# Substitutions in a minibinder against a ChrR-like cupin

The target was a ChrR-like cupin domain-containing protein from Pseudomonadota, possibly a single domain of it.

Target sequence: MEIVTYADETDVPPVQQVSSEEIPWLPYQLIPNTFFRVLQVDEVNNIVILNFKMPPWTVTPVHGHHCTATAYTLEGEWFYDDLCFRQGDIAYETTVEVHQPITKDKGAVLLTTLMGGKGNDKLLEDHNPDGTKTLLRTRLFKACERITPEAYAELDFNSLTN

Starting 68-residue minibinder: MEDFDYDKLAIEILEKLKKAAEENPDIDDPNELEAMRNKAIFKVMEERGHNYVPYDVYEELIKRIEKR

The site lay mostly in the target's loops: Asn33, Pro56 through Val62, Asp81, Gln100, and Ile102 through Lys104, joined by the strand residues Phe79 and Tyr80. The binder faced it with helix 2, helix 3 and the loop between them.

All structures and changes in binding came from computation, not experiment. Each mutant was made from the template, the best design up to that point, and every substitution was in the binder.

## Alanine 35 to methionine, phenylalanine 42 to methionine, tyrosine 52 to leucine

Computed binding stayed about level, and the template was kept. On helix 2, Met35 pressed closer to the target's Pro56 and Trp57, while Met42 lost its Val59. In the binder's loop, Leu52 gave up tyrosine's hydrogen bonds to target Gln100, but the neighboring Val53 backbone formed one. Gains and losses may have canceled.

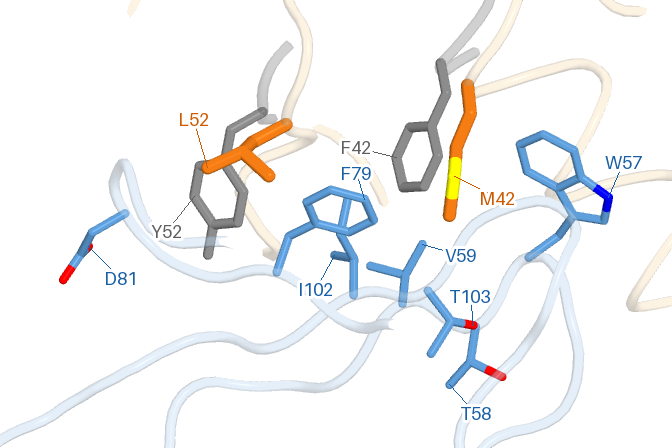
Tyrosine 52 to leucine and phenylalanine 42 to methionine, with old side chains gray, new ones orange, and target residues including Trp57 and Ile102 blue. These views use one predicted model apiece and draw its polar contacts as dashes; the text counts only contacts that most of the models share.

## Lysine 43 to isoleucine, glutamate 59 to glutamine

Predicted affinity was essentially unchanged, and neither substitution was retained. Lys43 on helix 2 had only grazed target Trp57, and Glu59 on helix 3 target Pro129, so their charges probably mattered little. Ile43 made no lasting contact, and Gln59 remained peripheral.

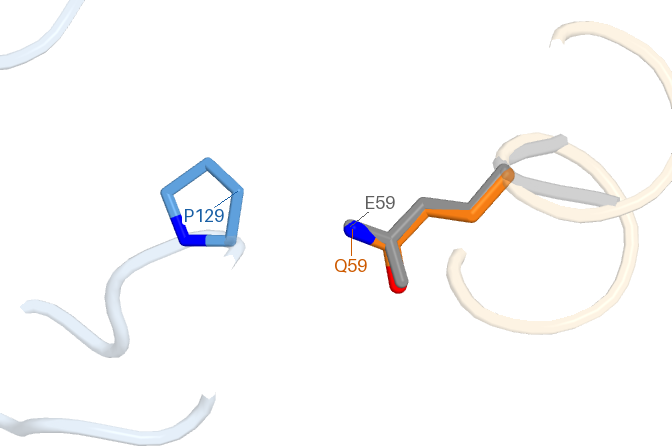
Glutamate 59 to glutamine, near target Pro129.

## Asparagine 31 to glutamine, tyrosine 55 to glutamate

This mutant was predicted to bind more weakly. On helix 3, Tyr55 had covered the target's Val59, Thr60, Pro61 and Gln100. Glutamate reached only Val62 and Gln100 and lost the backbone hydrogen bond to the latter. A carboxylate probably suited this largely nonpolar patch poorly. Gln31 on helix 2 still met target Asn33.

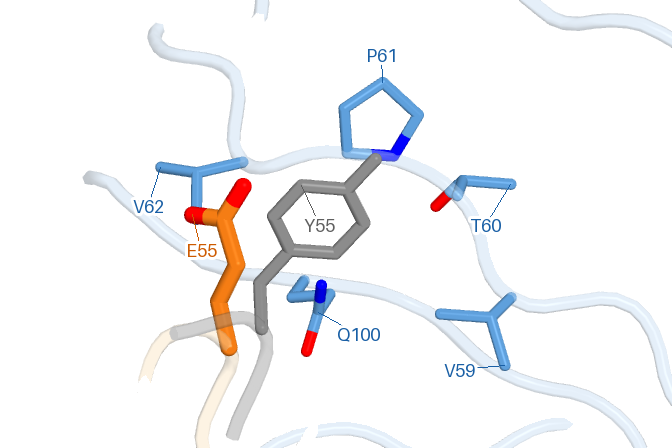
Tyrosine 55 to glutamate, beside target Val59, Pro61 and Gln100.

## Asparagine 31 to glutamate, asparagine 38 to aspartate, tyrosine 58 to tryptophan

Computed binding went down sharply, and the binder could not be placed reliably. In the template, Asn38 on helix 2 hydrogen-bonded to the backbone of target Trp57, while Tyr58 on helix 3 rested on target Val59. Aspartate lacks asparagine's donor group, a possible cause, but there were no trustworthy new contacts to check.

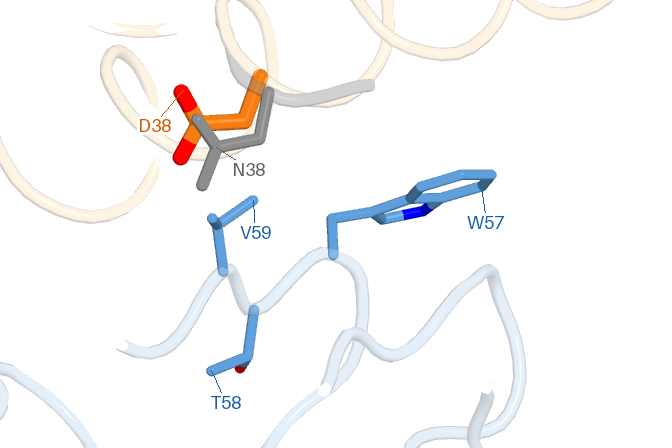
Asparagine 38 to aspartate, with target Trp57, Thr58 and Val59.

## Lysine 39 to arginine, phenylalanine 42 to isoleucine, glutamate 46 to aspartate

This mutant was predicted to bind far more tightly and became the template. All three substitutions lay on helix 2. Ile42 kept the target's Trp57 and Ile102 and exchanged Val59 for Lys104. Arg39 stayed against Trp57, and Asp46 preserved the salt bridge to Lys104. Binder Tyr52 gained target Phe79 but lost one hydrogen bond to Gln100.

Arginine's flat guanidinium may have suited the indole ring, and branched isoleucine may have fitted better between the target's loops, but neither was tested alone.

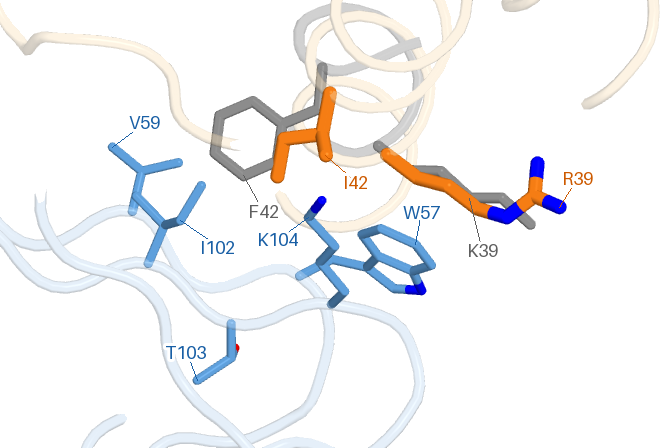
Phenylalanine 42 to isoleucine and lysine 39 to arginine, beside target Trp57, Ile102 and Lys104.

## Aspartate 46 to glutamate, proline 54 to lysine

Computed binding went up, and both substitutions joined Arg39 and Ile42 in the template. The restored Glu46 still paired with target Lys104, perhaps more comfortably with its longer reach. In the loop, Lys54 brushed the target's Asp81 and Gln100, where proline had made no stable contact, and binder Tyr52 regained its second hydrogen bond to Gln100. A freer backbone or a positive charge near Asp81 may also have helped.

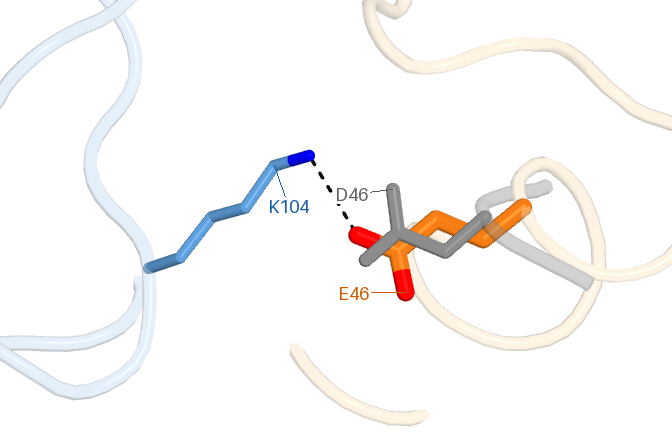
Aspartate 46 to glutamate, opposite target Lys104.

## Asparagine 38 to glutamate, valine 53 to leucine, tyrosine 58 to phenylalanine

The combination was computed to be strongly unfavorable. The binder shifted, and although Leu53 and Phe58 gained contacts, including target Ile102, Glu38 lost both the hydrogen bond and the packing with target Trp57. The binder's Ile42 and Asn51 also lost their holds on target Lys104. Added nonpolar contact apparently could not compensate.

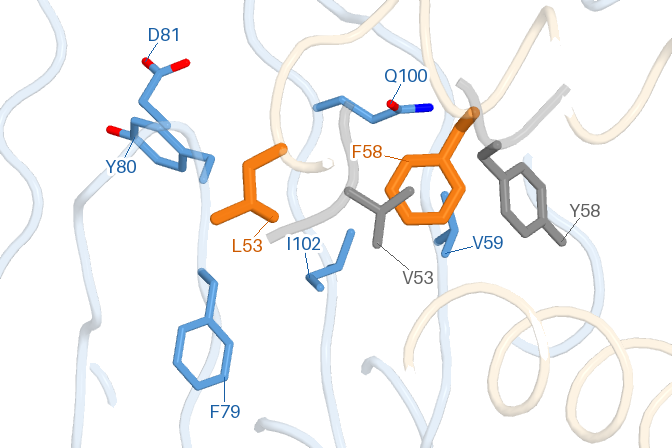
Valine 53 to leucine and tyrosine 58 to phenylalanine, near target Val59, Phe79 and Ile102.

## Lysine 54 to threonine, tyrosine 55 to leucine

The pair underperformed the template in silico. Leu55 kept its backbone hydrogen bond to target Gln100 but no longer covered Val59, Thr60 or Pro61, suggesting that hydrophobicity could not replace a broad ring. Thr54 also lost the faint contact with target Asp81.

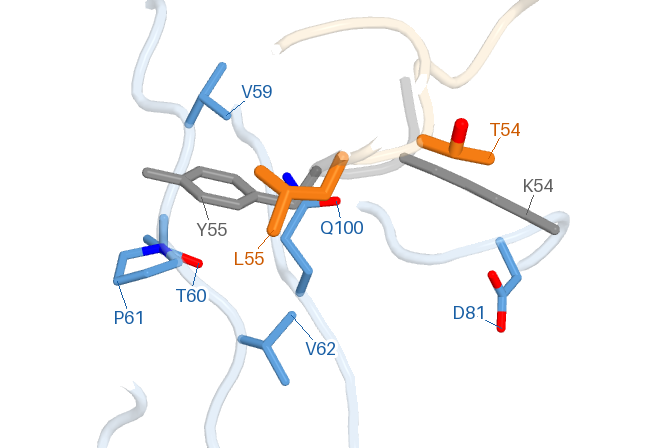
Tyrosine 55 to leucine and lysine 54 to threonine, with target Pro61, Asp81 and Gln100.

## Asparagine 31 to tyrosine, alanine 35 to valine

Weaker binding was predicted for this mutant. Tyr31 still lay against target Asn33, and Val35 sat more firmly on target Trp57 while losing a light touch on Pro56. These contacts did not explain the decline.

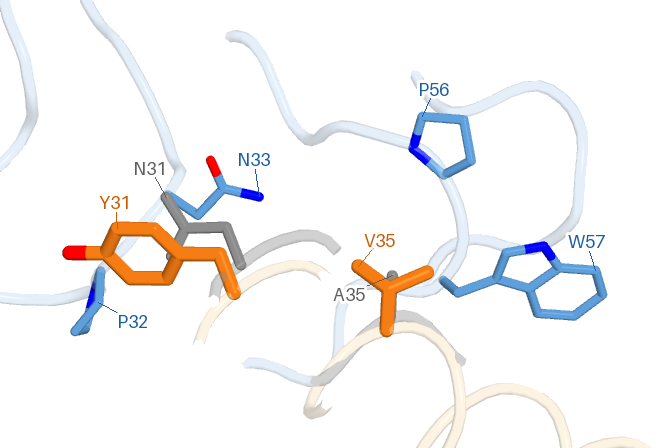
Asparagine 31 to tyrosine and alanine 35 to valine, near target Asn33, Pro56 and Trp57.

## Asparagine 38 to leucine, tyrosine 55 to methionine

Computed binding fell steeply, leaving no dependable model of the complex. Leucine's side chain could not reproduce the hydrogen bond to target Trp57, and methionine lacked the ring that had spanned target Val59 through Val62. Either loss could have contributed.

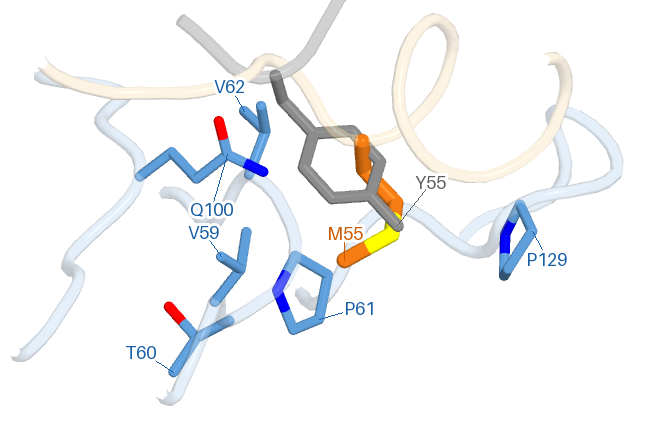
Tyrosine 55 to methionine, beside target Val59, Pro61 and Gln100.

## Alanine 21 to leucine, isoleucine 42 to serine, asparagine 51 to serine

These substitutions were computed to be unfavorable. Small, polar Ser42 retained the target's Trp57 but lost Ile102 and Lys104, the likeliest cause. Ser51 preserved the loop's backbone hydrogen bond to Lys104, and position 21 on helix 1 stayed out of the interface.

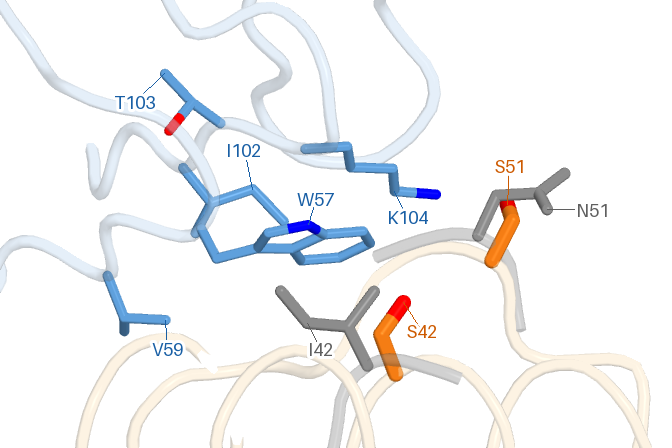
Isoleucine 42 to serine and asparagine 51 to serine, with target Trp57, Ile102 and Lys104.

## Asparagine 31 to serine, asparagine 51 to tryptophan, tyrosine 55 to leucine

This mutant was expected to bind more weakly. Trp51 added packing against the target's Phe79, Asp81 and Asp82, and Ser31 stayed on target Asn33. Leu55 again lost target Val59 and Thr60, this time with Val62, which may have outweighed the gain.

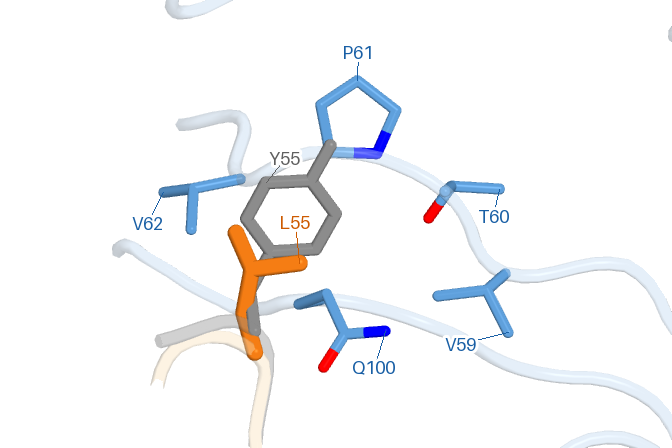
Tyrosine 55 to leucine, near target Val59 through Val62 and Gln100.

## Asparagine 31 to glutamate, asparagine 38 to serine, lysine 43 to alanine

In silico, the mutant underperformed by a wide margin. Ser38 lost the hydrogen bond to target Trp57 and only skimmed that residue and Val59. Serine can donate a hydrogen bond but was probably too short here. Glu31 kept target Asn33, and Ala43 lost only a marginal contact.

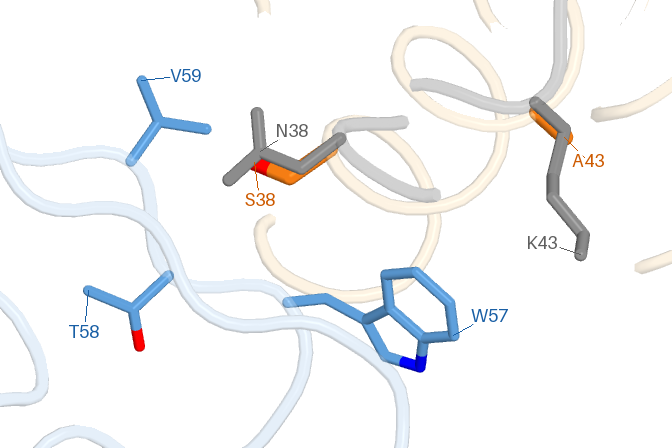
Asparagine 38 to serine and lysine 43 to alanine, beside target Trp57 and Val59.

## Arginine 39 to methionine, lysine 43 to glutamine

Computed binding went down. Met39 still leaned on target Trp57 and Gln43 still grazed it, while binder Tyr52 lost a hydrogen bond to target Gln100. Removing two positive charges near the indole may have cost a cation–π interaction or attraction to this acidic target.

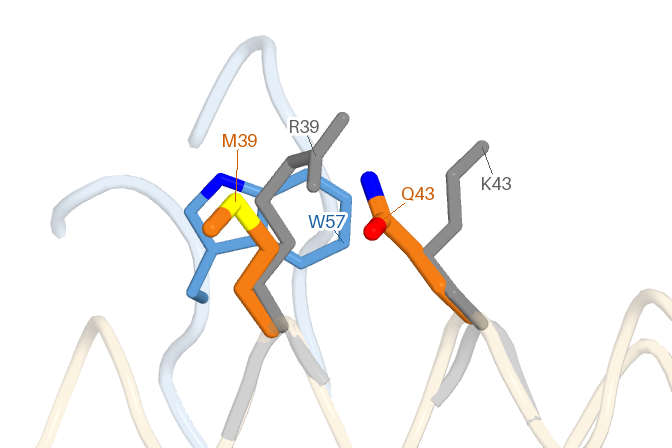
Arginine 39 to methionine and lysine 43 to glutamine, with target Trp57.

## Asparagine 31 to histidine, alanine 35 to tyrosine, isoleucine 42 to glutamine

Much weaker binding was predicted, with no credible bound arrangement. Glutamine put a polar amide where isoleucine had met the target's Trp57 and Ile102, and Tyr35 may have crowded the Trp57 loop. Both explanations remained conjecture.

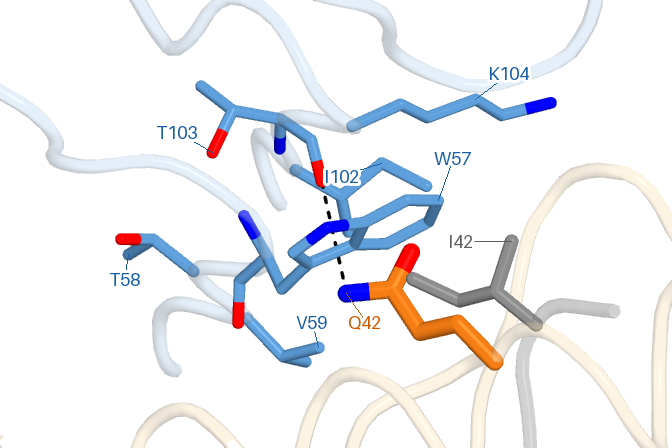
Isoleucine 42 to glutamine, near target Trp57, Ile102 and Lys104.

## Alanine 35 to tyrosine, isoleucine 42 to valine, valine 53 to tyrosine

This set was computed to be highly unfavorable. Tyr35 hydrogen-bonded to target Asn33, and Tyr53 to target Asp81 and Lys104, but the binder moved. Val42 missed target Ile102, Asn38 stopped packing against target Trp57, and Asn51 lost its hydrogen bond to Lys104. The bulky rings may have won their contacts by displacing better ones.

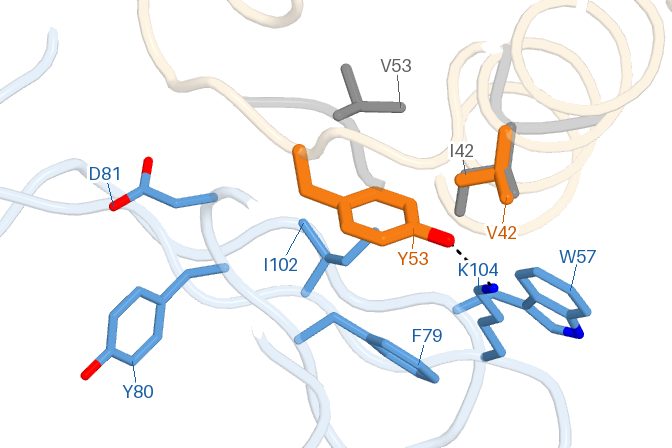
Valine 53 to tyrosine and isoleucine 42 to valine, with the old binder overlaid on the new pose near target Trp57, Asp81 and Lys104.

## The resulting design

The best design overall was the template formed by aspartate 46 to glutamate and proline 54 to lysine. Its net changes were lysine 39 to arginine, phenylalanine 42 to isoleucine and proline 54 to lysine. It was predicted to bind far more tightly than the start, through a confidently modeled interface.

Final sequence: MEDFDYDKLAIEILEKLKKAAEENPDIDDPNELEAMRNRAIIKVMEERGHNYVKYDVYEELIKRIEKR

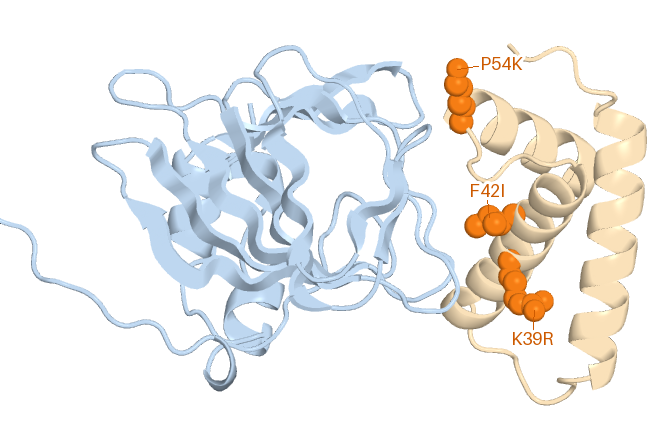
The final complex, with the target pale blue, the binder pale orange, and side chains that differ from the start as orange spheres.

## What this target wants from a binder

Because substitutions came in groups, preferences at single positions are inferences. On helix 2, the predictions favored surrounding target Trp57 with a hydrogen-bonding asparagine at 38, arginine at 39, and a nonpolar isoleucine at 42 that also reached target Ile102 and Lys104. Either acidic residue at 46 paired with Lys104, with glutamate in the best design.

In the loop, the favored design held Lys104 through the backbone of position 51 and target Gln100 through Tyr52, with lysine at 54 nearby. On helix 3, the predictions favored tyrosine's broad ring at 55 over target Val59 through Val62, with Tyr58 alongside.

They argued against replacing binder Asn38 or Tyr55, making position 42 polar, or removing the positive charge at 39. Bulk at 35 or 53 brought no predicted benefit, and both mutants that enlarged 53 shifted the binder. New contacts generally did not raise computed binding when they came at the cost of these central ones.